# A helical minibinder against an alkaline-shock protein

The binder covers a patch of helices and neighbouring loops on an alkaline-shock protein from an unclassified Candidatus Epulonipiscium. Nonpolar side chains fill the middle of this patch, with charged and polar ones around it. All structures and binding effects described here, however plausible, are computed rather than measured.

Target sequence, possibly one domain of the protein: MQRIANEQGDIEINEDVIASICGICAGECYGIVGMASRNVKDGIVKLLLRDNVTKGIAVKPNGDHIDIDFHIIVEYGTKISAVTDNLMHTIRYKLKEMLDLKVGTIKIFVEGVRVSY

Starting binder, 63 residues: SNSEKLKKKATKNFNKAVKFLQEHLEKLERENEGGEDEEEKKRIREQISTLKEQYERKMKALQ

Modelled complex:
């Protein structure tokens, strides 16, 4: 488990804690159903709503900042670009405000769209 | 003075992280009576415990 230093190097924070904060925030964002994983062998997408949501999130150290990949499932009928823009803004703000973490690149993979009955 | 600044910053970040995780845990407990999401609750509790241990270690190092 990797520990990630904040901007000043004052605090080392476990990568999985950062991923948890990200996953919780993403799950509360309008238009996001939850985190997803895609099996590379058969392409089946799994919704991680009641499981370890950090499996859909990769936190990657990159010098003095971190890069983050999100794999999400979005609600049918939402504007995907609005959903992803809001997620990126929320994550940058939250991690800086809480932990003084500098976030570089955020990549968002929309793995599926959920249709309600 | 410098040591006190570092203690204050560490405490602020620790308190925010723990509060965020505790609020999520409380939400899961409120919304999912009957034992749903027990693995997620366990994982969050373990993360809070780890944060507390790291905070205590950091505060000792700053004395």
């Amino acid at each position: 488990m990797q520990r990630i230093a904040n901007e000043q190097g004052d605090i080392e924070i476990n990568e999985d804690v950062i991923a948890s904060i990200c996953g919780i925030c993403a799950g509360e964002c309008y238009g996001i159903v939850g985190m997803a994983s895609r099996n590379v062998k058969d392409g089946i997408v799994k919704l991680l709503l009641r499981d370890n949501v950090t499996k859909g999130i990769a936190v990657k150290p990159n010098g003095d900042h971190i890069d983050i990949d999100f794999h999400i499932i979005v609600e049918y009928g939402t504007k995907i670009s609005a959903v992803t823009d809001n997620l990126m803004h929320t994550i940058r703000y939250k991690l800086k405000e809480m932990l003084d973490l500098k976030v570089g690149t955020i990549k968002i993979f929309v793995e599926g769209v959920r249709v309600s009955y | 003075s410098n040591s006190e600044k570092l203690k204050k910053k560490a405490t602020k970040n620790f308190n925010k992280a723990v509060k965020f995780l505790q609020e999520h845990l409380e939400k899961l407990e409120r919304e999912n009576e009957g034992g749903e999401d027990e693995e997620e609750k366990k994982r969050i509790r373990e993360q809070i415990s780890t944060l507390k241990e790291q905070y205590e270690r950091k505060m000792k190092a700053l004395q």

Binder helix 1 lies across target I21, I24, C25 and M98. Helix 2 runs from the target's R50 loop past S20 and V17 toward N14. Each candidate adds mutations to the current lead, initially the starting binder, and is compared with it. Mutations always refer to the binder.

## The edges of the patch

The first candidate, N13R, replaces a helix 1 asparagine that rests against target I11 and L99. The predicted interface becomes weaker. Arginine moves over target E97, M98 and D100 and forms a salt bridge with D100, but also approaches the target's positive K96. That repulsion and the lost packing may outweigh the new pairing.

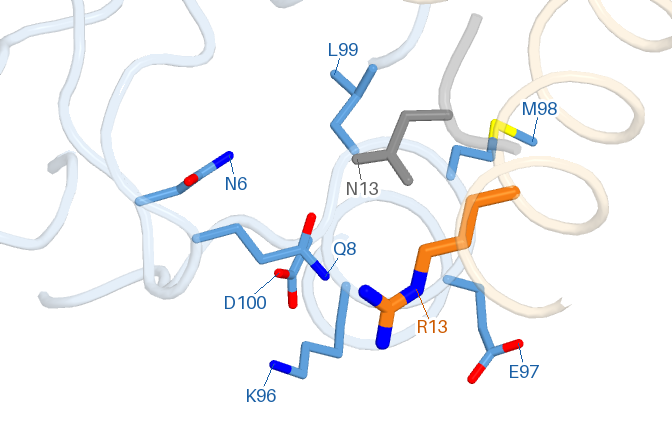
N13R near target K96, E97, M98 and D100, with the old side chain gray, the new one orange and target residues blue. These views use one predicted model apiece and draw its polar contacts as dashes; the description keeps to bonds found in a majority of the models.

R43I changes a helix 2 arginine that hydrogen-bonds to target S20 and N52 and lies against N52. The result is a predicted loss of affinity. Isoleucine only grazes target D51, and binder Q47 loses a hydrogen bond to target D16. The short, branched side chain probably cannot span the gap to the loop.

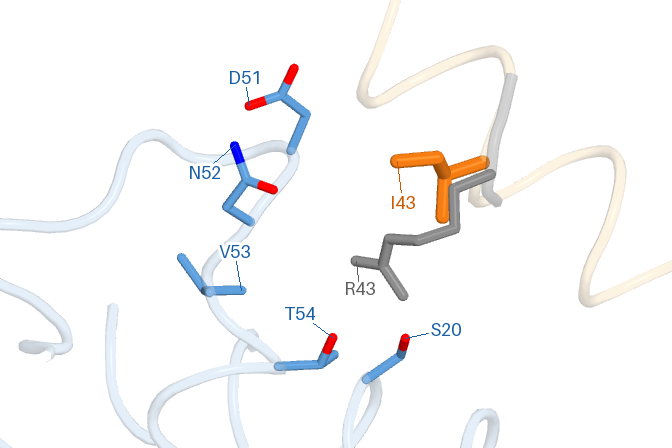
R43I beside target S20, D51 and N52.

L6N alters an early helix 1 leucine that just brushes target D10. In the prediction, this candidate roughly matches the current lead. Asparagine makes equally faint contact with target Q8, suggesting that this peripheral position contributes little. The mutation is not kept.

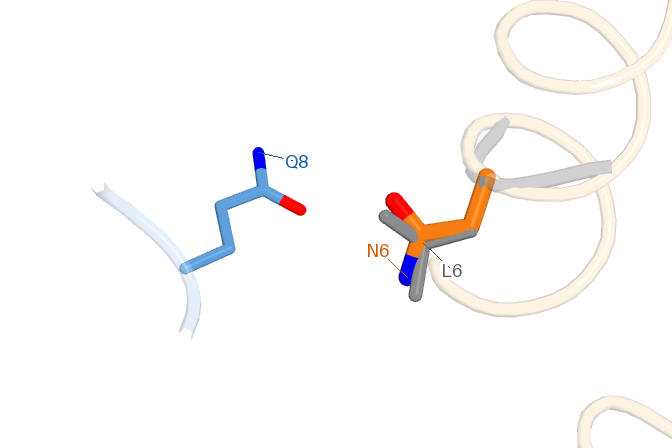
L6N near target Q8, with the old binder laid onto the new pose.

## Around the central helix

L51D puts an acid on helix 2, where leucine lightly touches target V17. With it, predicted binding drops sharply, and no reliable bound arrangement emerges. So slight a contact hardly explains the loss. A charge may be costly beside valine, or the leucine may support the binder's own fold.

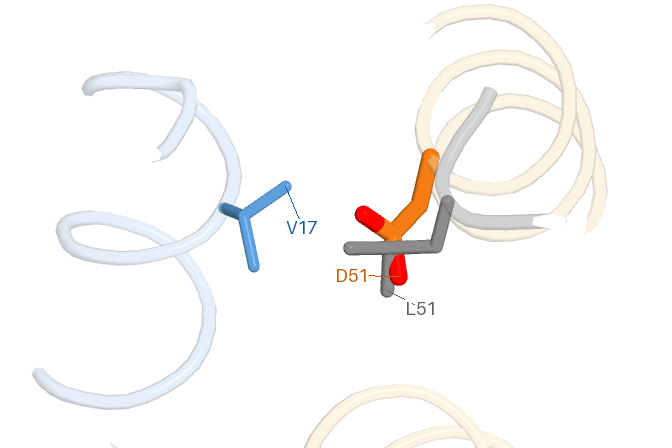
L51D beside target V17.

K27E reverses the charge of a helix 1 lysine at the fringe of target E28. The modelled interface weakens. The mutation sets two acids close together, a likely source of repulsion, and binder E36 also loses its salt bridge to target R50.

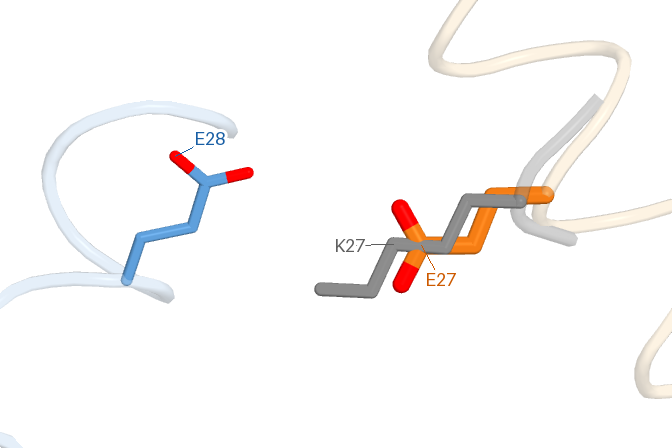
K27E beside target E28.

F20D replaces the helix 1 phenylalanine seated among target I21, I24, C25 and M98. Predicted affinity suffers a large loss, and the binder has no dependable placement. Aspartate would have to shed water in a nonpolar site with little to compensate its charge, which probably explains the result.

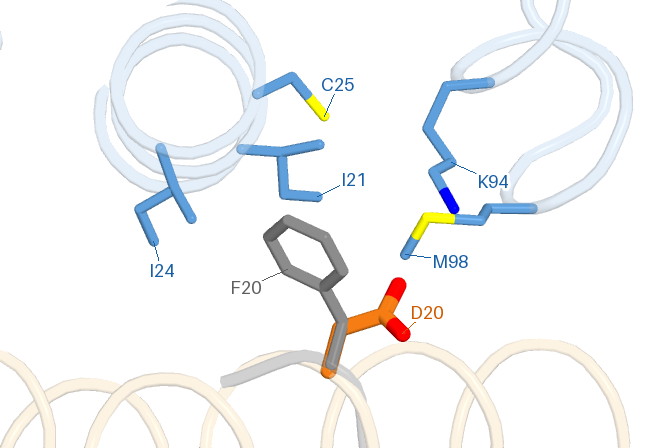
F20D laid onto the earlier design's pose, among target I21, I24, C25 and M98.

R43Q substitutes glutamine for the arginine bonded to target S20 and N52. This candidate underperforms the current lead in the prediction. Glutamine scarcely reaches target D51, the binder shifts, and the salt bridge from binder E36 to target R50 disappears. As with isoleucine, lost contact with target N52 is a plausible cause, and polarity alone does not restore it.

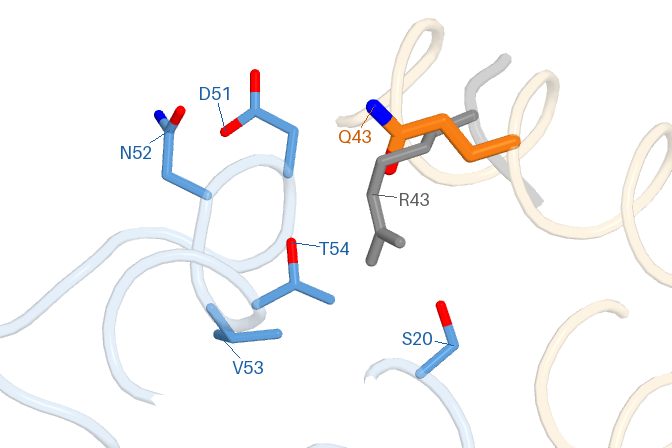
R43Q near target S20, D51 and N52.

F20L exchanges the ring that contacts target I21, I24, C25 and M98 for an aliphatic side chain. Predicted binding goes up, and F20L becomes the current lead. Leucine meets the same residues, while on helix 2 binder Q54 gains a hydrogen bond to the backbone of target E12. The smaller side chain may let both helices settle more comfortably while keeping the site nonpolar.

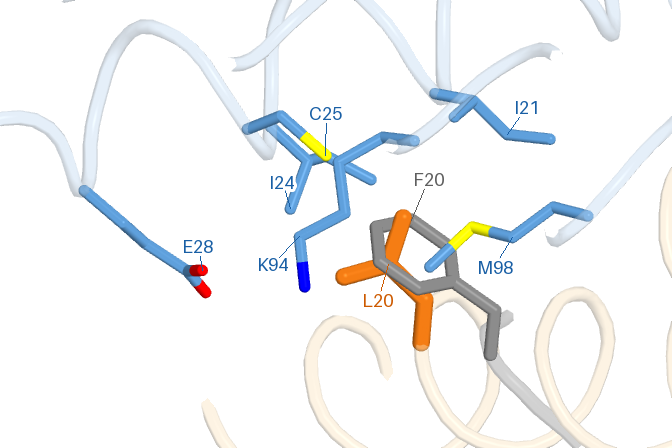
F20L among target I21, I24, C25 and M98.

## The charged rim

K16N shortens a helix 1 lysine that lies along target E97 and forms a salt bridge with it. The predicted interface is about as strong as before, so the lead stands. Asparagine contacts target M98 and hydrogen-bonds to its backbone, while binder K12 pairs with target D100. These contacts appear to offset the lost bridge.

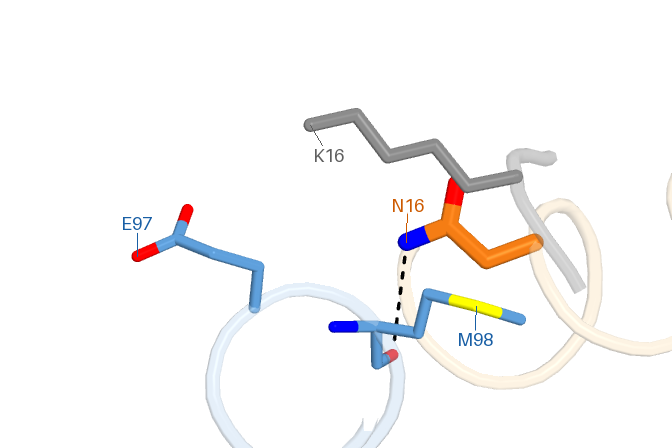
K16N beside target E97 and M98.

K16L/E36A removes that same lysine's charge, paired with target E97, together with a helix 2 glutamate paired with target R50. Predicted affinity is near parity, and neither mutation is kept. Leucine still rests on target E97, whereas alanine makes no lasting contact. Binder E31 takes over the bridge to target R50, which may mask the cost of losing the original partner.

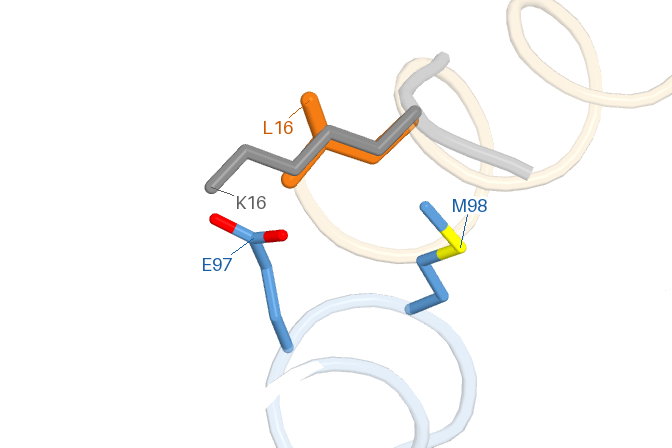
K16L, from the K16L/E36A candidate, beside target E97 and M98.

## Along both binder helices

Q47D changes a helix 2 glutamine that contacts target D16 and V17 and hydrogen-bonds to D16 and S20. The candidate is predicted to match the current lead and is not adopted. Aspartate retains the contact with target V17 and the bond to S20, but leaves D16. Gains elsewhere, including binder T50 against target V17, may balance this.

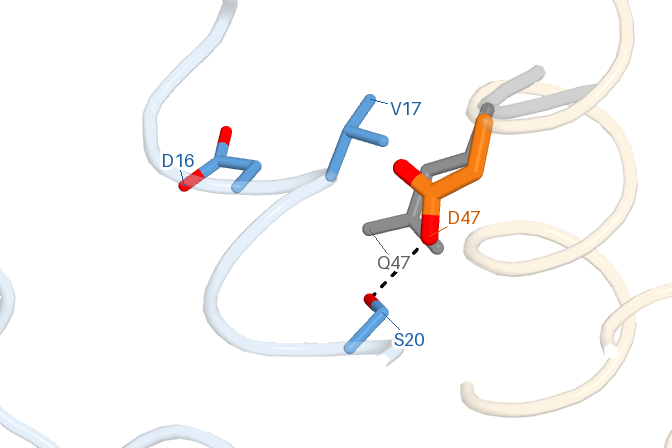
Q47D near target D16, V17 and S20.

N13D/L51I alters the asparagine now resting on target M98 and the leucine now against target V17. Modelled binding falls steeply, with no trustworthy pose. Aspartate could be repelled by target E97 and D100, and isoleucine's branching could disturb helix 2. Neither mutation is tested alone, so the cause remains open.

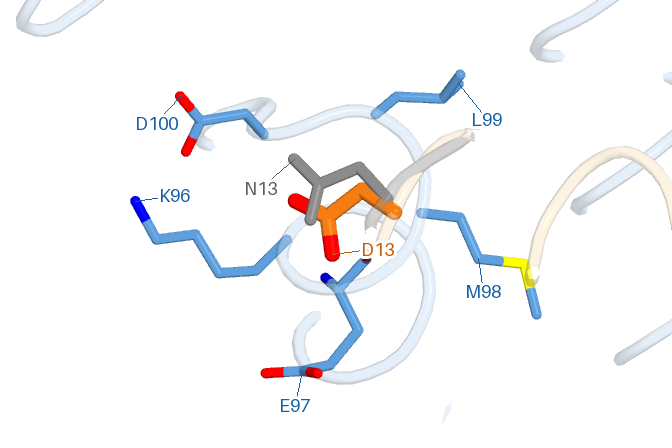
N13D, from N13D/L51I laid onto the earlier design's pose, near target E97, M98 and D100.

N32Q/Q47M lengthens a loop asparagine that skims target R50 and replaces the glutamine that touches target V17 and bonds to D16 and S20. The predicted interface becomes much weaker. The new loop glutamine has no steady partner. Methionine lies on target V17 and S20 without the former hydrogen bonds, and binder R43 loses a salt bridge to target D16. Those losses may contribute, but the two mutations cannot be separated.

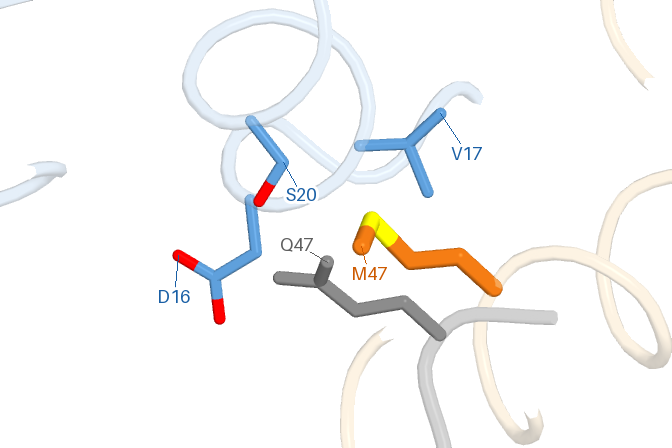
Q47M, from N32Q/Q47M, near target D16, V17 and S20.

R43F places an aromatic ring where arginine pairs with target D16 and bonds to S20 and N52. This brings a predicted affinity gain, and R43F joins F20L in the current lead. Phenylalanine lies against target D16, N52 and T54, while binder H24 and E40 gain contacts with the same target loop at V53 and N52. Taken with the isoleucine and glutamine results, this suggests that the site rewards a side chain large enough to cover the loop, even without a charge.

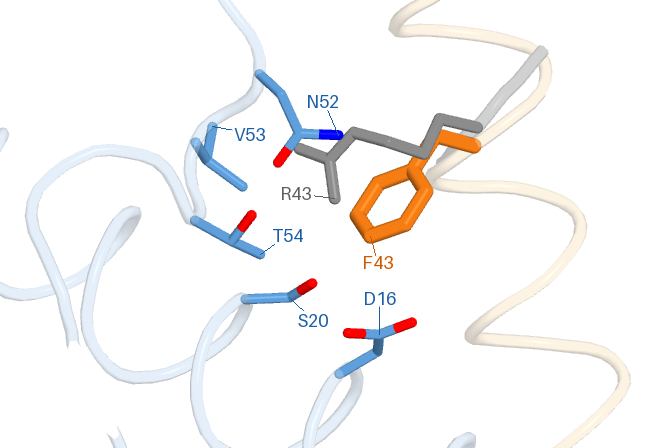
R43F among target D16, S20, N52 and T54.

L21Y enlarges a helix 1 leucine that makes only glancing contact with target S20 and I24. The candidate falls far short of the current lead in the prediction, and its placement is uncertain. The old contacts do not account for this. Tyrosine may crowd the interface or the space between the binder's helices.

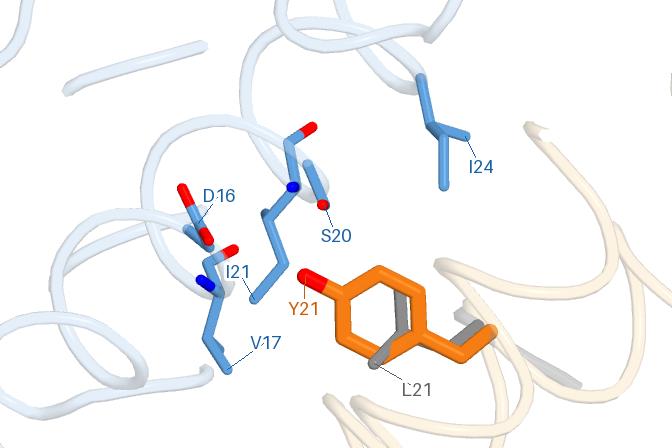
L21Y laid onto the earlier design's pose, near target S20, I21 and I24.

## Helix 2 and the R50 loop

D37L/Q47V replaces an aspartate paired with target R50 and the glutamine that now contacts target D16 and V17 and bonds to the V17 backbone. Predicted binding rises, and both mutations enter the current lead. Leucine lies against target R50, whose long side chain offers nonpolar surface, and valine meets target V17. Trading exposed polar interactions for compact packing may help, though neither mutation can take the credit alone.

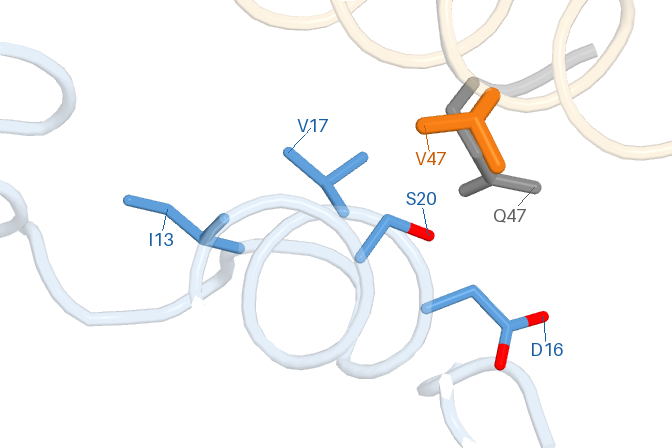
Q47V, from D37L/Q47V, near target D16, V17 and S20.

E36D shortens the glutamate that forms a salt bridge with target R50. The modelled interface is neither clearly stronger nor weaker, and the lead is unchanged. Aspartate keeps the bridge, probably because the flexible arginine can reach either acid.

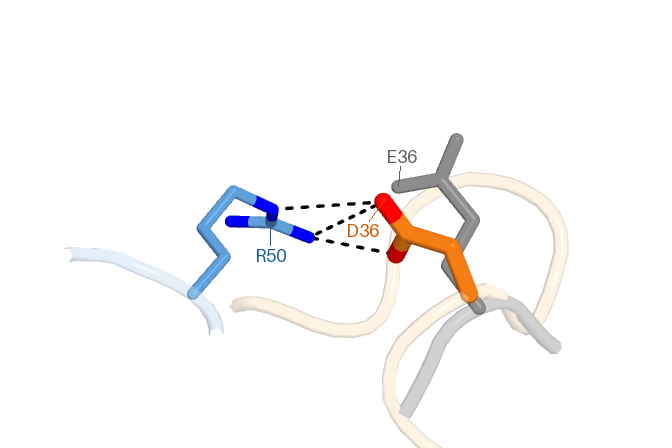
E36D beside target R50.

## The resulting interface

The best design carries F20L/D37L/R43F/Q47V. It is predicted to bind far better than the starting binder, with a confidently modelled interface.

Its sequence: SNSEKLKKKATKNFNKAVKLLQEHLEKLERENEGGELEEEKKFIREVISTLKEQYERKMKALQ

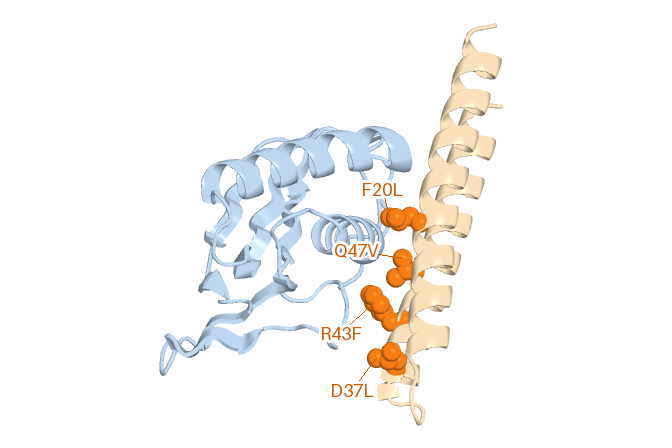
The whole final complex, with the target pale blue, the binder pale orange and side chains that differ from the start as orange spheres.

## What the target wants

The predictions favor nonpolar anchors on both binder helices. Position 20 suits leucine, ahead of phenylalanine, against target I21, I24 and M98, with binder A17 and H24 alongside. Position 43 suits a broad ring over target D16, N52 and T54. Leucine at 37 and valine at 47 are favored as a pair, facing target R50 and V17.

The rim looks more forgiving. Binder position 16 accepts lysine or asparagine near target E97, and either acid at 36 can pair with target R50.

The predictions argue against aspartate at binder positions 20 and 51, glutamate at 27, arginine at 13, tyrosine at 21, and isoleucine or glutamine at 43. They also disfavor the combinations N13D/L51I and N32Q/Q47M. Binder L21 and L51 are best retained, since replacing them can carry a large predicted cost despite their light contact with the target.